# Tuning an antibody Fv against a Vibrio ProQ/FINO family protein

The starting design is an antibody Fv that sits on its target, a Vibrio ProQ/FINO family protein, through the CDR loops of its heavy chain (HC). The light chain (LC) makes no steady contact. Every structure and outcome here is computed, and none is measured.

Target: MSKTMKNKVTNVSNSEKSDGKYLLKEQDVITNSKRERIKAAVQTLRSLFTKLPLEVGTGKEVREILRSHGHSHRDSSNAIYRFTSSKAYLLAIINGTVRYNPDGTPGSKITKQHRNEALLRLKKLRTKTGSKNSSK

Starting design: VH: QVQLQQSGAELMNPGASVKISCKSTGYNFLVYAMEWVKQRPGHGLEWMGEILPHFGKTNHNEKFKGKAIFTADASSNTAYMELSSLTSEDSAVYYCARQLYGYRSGFGYWGQGTLVTVSA VL: DVLMTQTPLSLPVSLGDQASISCRSSQTLLDSDGNNYVEWYLQKPGQSPKLLIYKASNRFSGVPDRVSGSGSGTDFTLKISRVEAEDLGVYYCFQTYSKPYTFGGGTKLEIK

Numbering runs sequentially along each chain, with no antibody scheme. In CDR-H1, HC N28 hydrogen-bonds to the backbone of target L48 and D103, HC V31 lies against L48, F49 and I65, and HC Y32 reaches E61, I65 and D103. CDR-H2 covers target T44, S47, L48, S68 and H69, while CDR-H3 runs along the helix bearing E61, E64, R67 and S68. Each step edits the parent, the best design so far.

## Step 1: HC Y101R

HC Y101, in CDR-H3, rests against target E61. Relative to the parent, Y101R makes the predicted interaction stronger, and it is carried forward. The arginine also lies against E61, so contacts alone don't explain the gain. A positive charge probably suits the acidic E61 and E64.

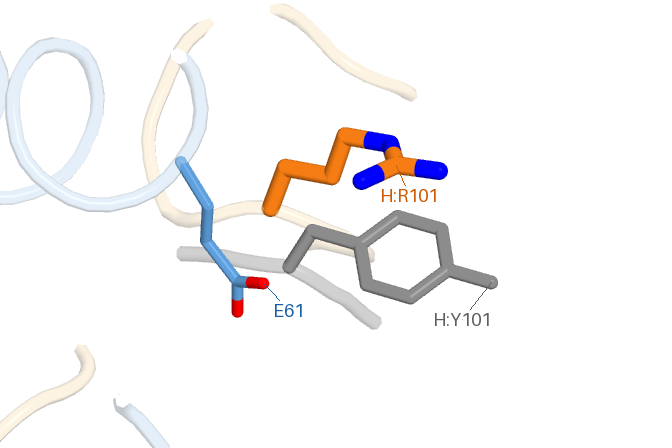
HC Y101R beside target E61, with the old side chain gray, the new one orange and target residues blue. Each close-up shows one of several predicted models, with close polar atoms joined by dashes; some don't hold up in repeat predictions, and the text doesn't count them.

## Step 2: HC L30N and G102N

HC L30, in CDR-H1, grazes target L48 and H69, and HC G102, in CDR-H3, grazes S68. The binding outlook for the pair is strongly negative, and the parent stays. The variant cannot be placed reliably, leaving no contacts to interpret. Losing a hydrophobic side chain or crowding the glycine's position could each be responsible.

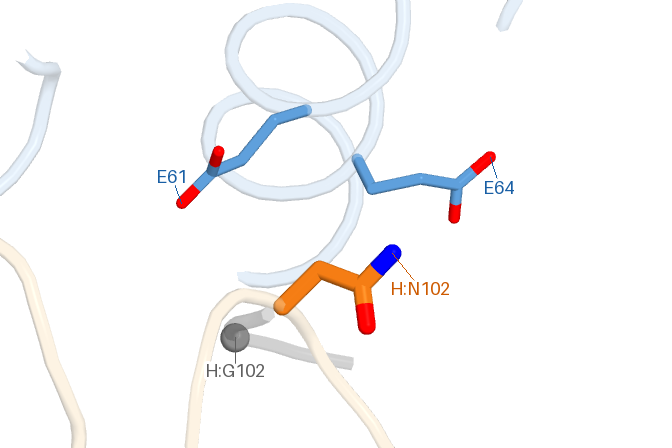
HC G102N with target E61 and E64.

## Step 3: HC F55N and Y103S

HC F55, in CDR-H2, covers target T44 and H69, while HC Y103, in CDR-H3, lies along E64, R67 and S68. With both replaced, the design is likely a better binder and becomes the parent.

N55 makes no steady contact and S103 only brushes S68. Some other contacts go too, including the hydrogen bond from HC Y32 to target E61, but HC H54 picks up T44 and H69. Shedding bulk may let the loops seat differently, though neither edit can be credited alone.

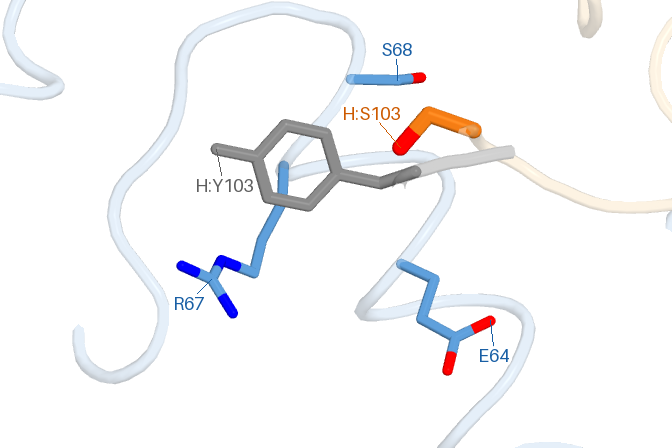
HC Y103S with target E64, R67 and S68.

## Step 4: HC A33M

HC A33, in CDR-H1, has no steady contact with the target. In the A33M variant the modelled interaction is strengthened, and the edit is kept. Methionine just reaches target S68, so its long, flexible side chain may fill space that alanine leaves empty.

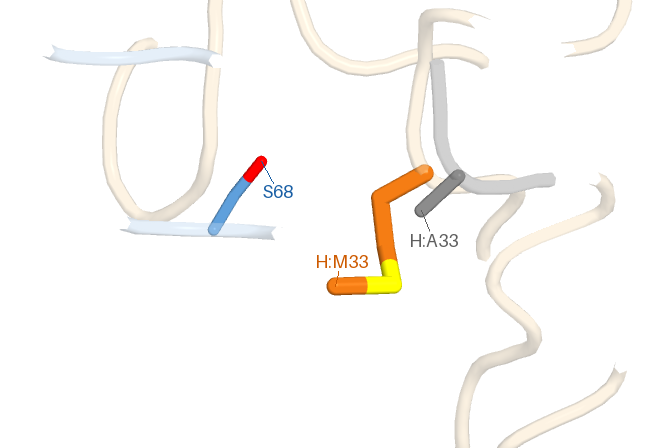
HC A33M with target S68.

## Step 5: HC Y32Q and G102S

HC Y32 lies against target D103 and hydrogen-bonds to its backbone, while HC G102 skims E64, I65 and S68. Together, these edits make the predicted interaction much weaker than the parent's, and they are dropped.

The pose shifts. Q32 still touches D103, S102 meets E61 and I65, and HC R98 gains a salt bridge to D103. However, HC V31 leaves I65, and HC R101 loses a salt bridge it makes to E64 in the parent. The new contacts apparently don't compensate for the disturbed seating.

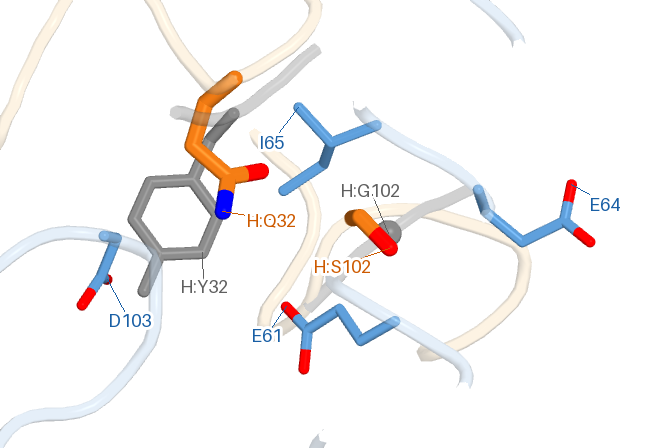
HC G102S and Y32Q with target E61, E64, I65 and D103, the old binder laid onto the new pose.

## Step 6: HC L30I, Y32W and L52N

HC L30 lightly touches target S47, L48 and H69, HC Y32 holds D103, and HC L52, in CDR-H2, leans on H69. The predicted binding outlook is strongly negative, so the parent stands.

I30 meets L48, W32 lies against I65 and D103, and N52 hydrogen-bonds to H69. Hydrogen bonds from position 32 to D103 and from HC H54 to S47 disappear. The contacts hardly explain so large a drop, although a branched isoleucine or bulky tryptophan might strain CDR-H1.

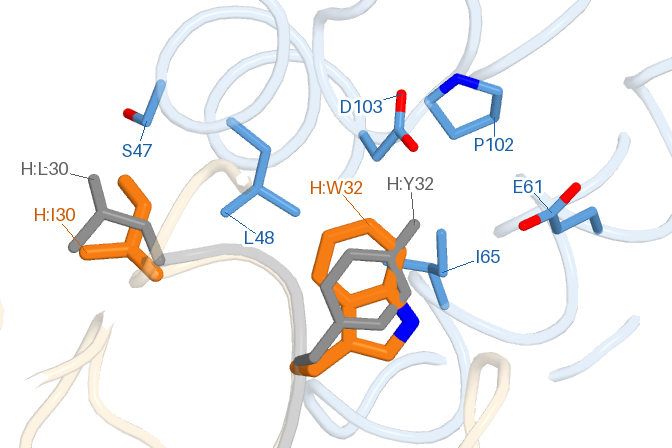
HC Y32W and L30I with target S47, L48, E61, I65, P102 and D103.

## Step 7: HC L52N, HC Q99N and LC V38L

HC L52 leans on target H69, whereas HC Q99 in CDR-H3 and LC V38 in CDR-L1 make no steady contact. This combination is likely a better binder than the parent, and all three edits go forward.

N99 and L38 stay off the target. N52 hydrogen-bonds to H69, as does the HC V31 backbone, and HC M33 settles against S68 and H69. The hydrogen bonds from HC Y32 to D103 and HC H54 to S47 are lost. A better fit around H69 is the plausible gain, which suggests that the trouble in step 6 lay in CDR-H1.

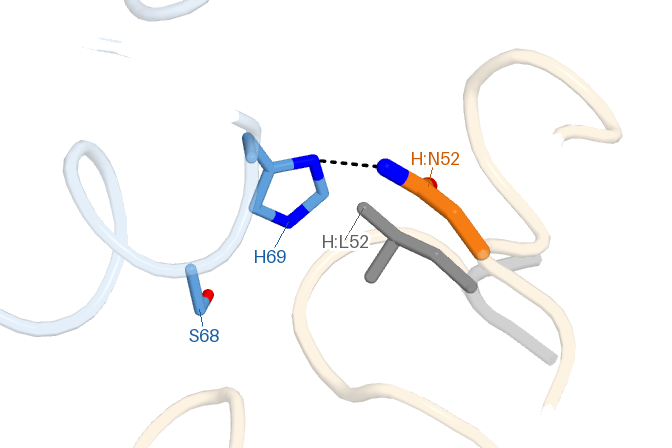
HC L52N with target S68 and H69.

## Step 8: HC V31S and S103Y

HC V31 nestles against target L48 and I65, its backbone bonded to H69, while HC S103 brushes S68. In this variant the computed interaction is greatly weakened, and both edits are discarded. No dependable pose emerges. Serine would cover the hydrophobic patch poorly, but the restored tyrosine may also contribute.

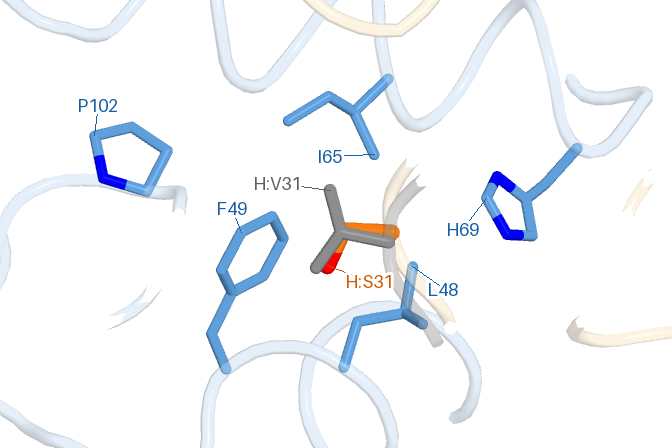
HC V31S with target L48, F49, I65, H69 and P102.

## Step 9: HC R101M

HC R101 lies against target E61 and forms a salt bridge with E64. Relative to the parent, R101M makes the predicted interaction weaker, so arginine stays. Methionine touches E64 but cannot pair with its charge, and HC M33 loses H69. With tyrosine also inferior here, charge seems to matter more than bulk.

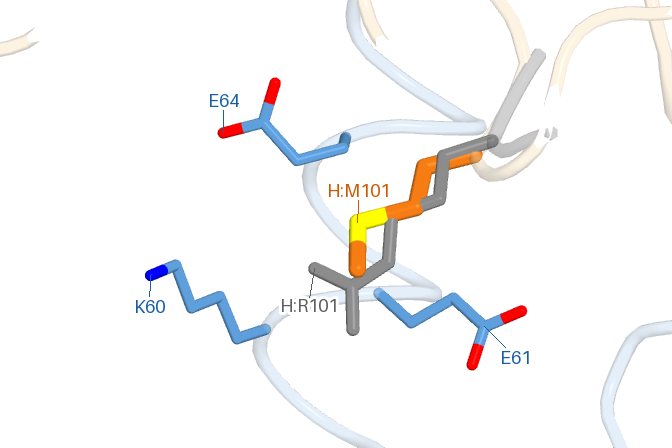
HC R101M with target K60, E61 and E64.

## Step 10: LC S32P

LC S32, in CDR-L1, has no steady target contact. The binding outlook for S32P is likely neutral, and the parent is retained. Proline also stays clear of the target, which presumably explains the tolerance. HC Y32 regains its hydrogen bond to the target D103 backbone without evident benefit.

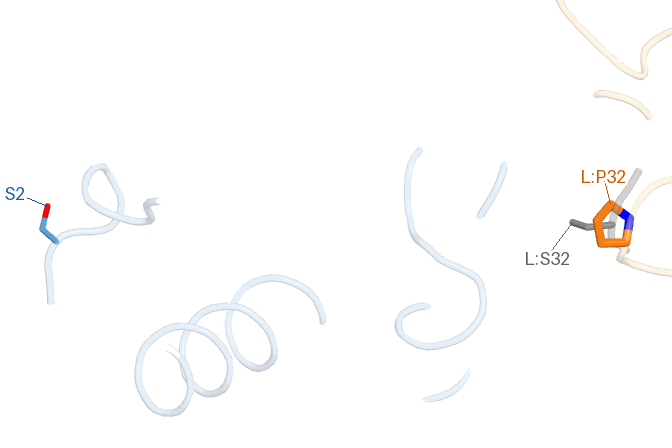
LC S32P with target S2.

## Step 11: HC N52L

HC N52 hydrogen-bonds to target H69. Restoring leucine gives what is likely a poorer binder, so asparagine remains.

Leucine touches H69 but cannot hydrogen-bond to it, and HC M33 loses both S68 and H69. The hydrogen bonds from HC Y32 to D103 and HC H54 to S47 return without rescuing the design. This isolates position 52 and suggests that asparagine helps organize the contacts around H69.

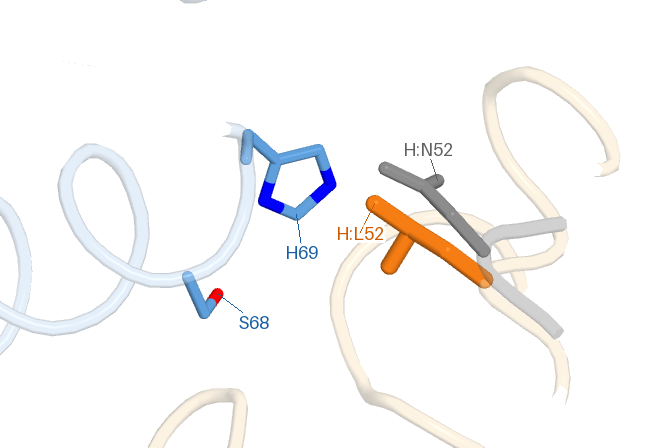
HC N52L with target S68 and H69.

## Step 12: HC V31Q

HC V31 sits against target L48 and I65, with its backbone bonded to H69. In the V31Q variant the predicted interaction is sharply weakened, and the edit is rejected. The binder has no trustworthy placement. Both polar replacements tried here fare badly, this one on its own, so the patch probably needs a compact hydrophobic side chain.

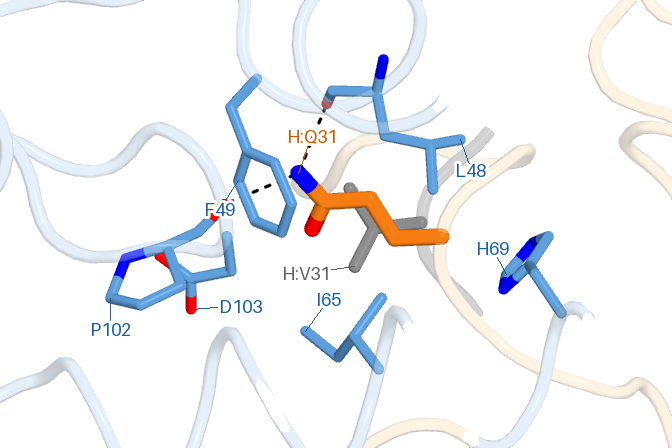
HC V31Q with target L48, F49, I65, H69, P102 and D103.

## Step 13: LC Y97G

LC Y97, in CDR-L3, makes no steady contact with the target. Y97G leaves the modelled interaction neither stronger nor weaker, and the parent stands. Glycine makes no steady contact either, so the ring seems dispensable for this interface. HC Y32 again recovers its bond to target D103, to no clear effect.

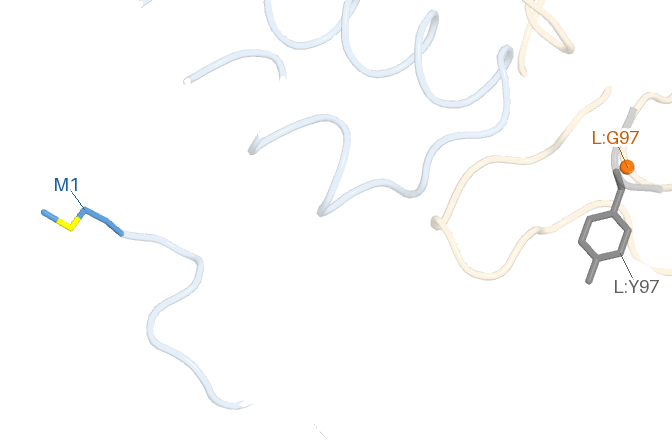
LC Y97G with target M1.

## Step 14: HC M33A and R101L

HC M33 lies against target S68 and H69, and HC R101 engages E61 and E64. The expected binding outlook is strongly negative, and neither edit is kept. Alanine falls short of the target, while leucine touches E61 but offers no salt bridge. Steps 4 and 9 suggest that both losses contribute.

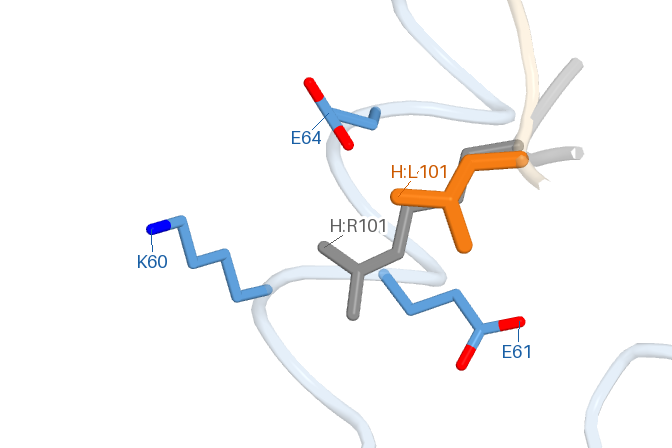
HC R101L with target K60, E61 and E64.

## Step 15: HC L30N and N52Q

HC L30 grazes target S47, L48 and H69, and HC N52 hydrogen-bonds to H69. With these edits the design is likely a far poorer binder, so the parent stays.

N30 still brushes L48 and H69. Q52 touches H69 but bonds to the S68 backbone instead, while HC V31 loses its bond to H69 and HC M33 loses S68 and H69. Glutamine may be too long, but L30N also appeared in step 2, so the blame cannot be assigned.

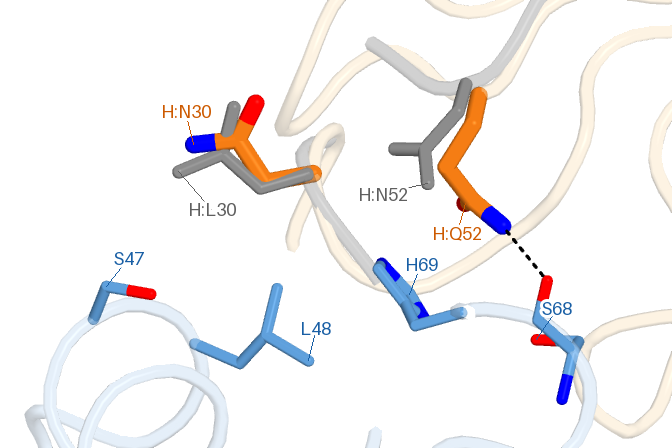
HC N52Q and L30N with target S47, L48, S68 and H69.

## The final design and what the target wants

The best design is the one from step 7, carrying HC A33M, L52N, F55N, Q99N, Y101R and Y103S, plus LC V38L. It is predicted to bind far better than the start, with a confidently modelled interface.

Final design: VH: QVQLQQSGAELMNPGASVKISCKSTGYNFLVYMMEWVKQRPGHGLEWMGEINPHNGKTNHNEKFKGKAIFTADASSNTAYMELSSLTSEDSAVYYCARNLRGSRSGFGYWGQGTLVTVSA VL: DVLMTQTPLSLPVSLGDQASISCRSSQTLLDSDGNNYLEWYLQKPGQSPKLLIYKASNRFSGVPDRVSGSGSGTDFTLKISRVEAEDLGVYYCFQTYSKPYTFGGGTKLEIK

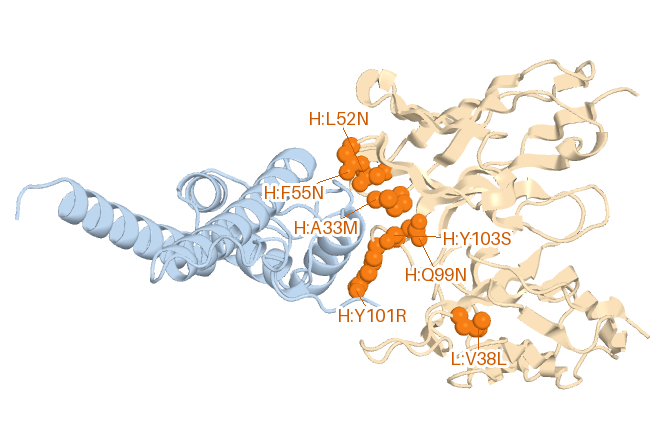
The final complex, with the target pale blue, the binder pale orange and side chains that differ from the start as orange spheres.

The predictions favor a compact hydrophobic residue at HC 31 against target L48 and I65, and arginine at HC 101 facing E61 and E64. Around target S68 and H69, they favor methionine's reach at HC 33 and asparagine's short hydrogen-bonding side chain at HC 52. HC N28, Y32 and H54 complete the interface, though none is tested alone. Smaller polar residues at HC 55 and 103 are favored as a pair.

The predictions argue against polar side chains at HC 31, uncharged ones at HC 101 and leucine at HC 52. HC L30, Y32 and G102 are best left alone, since every variant altering them fares far worse, although always with other edits present. Changes at LC 32 and 97, off the interface, make little predicted difference.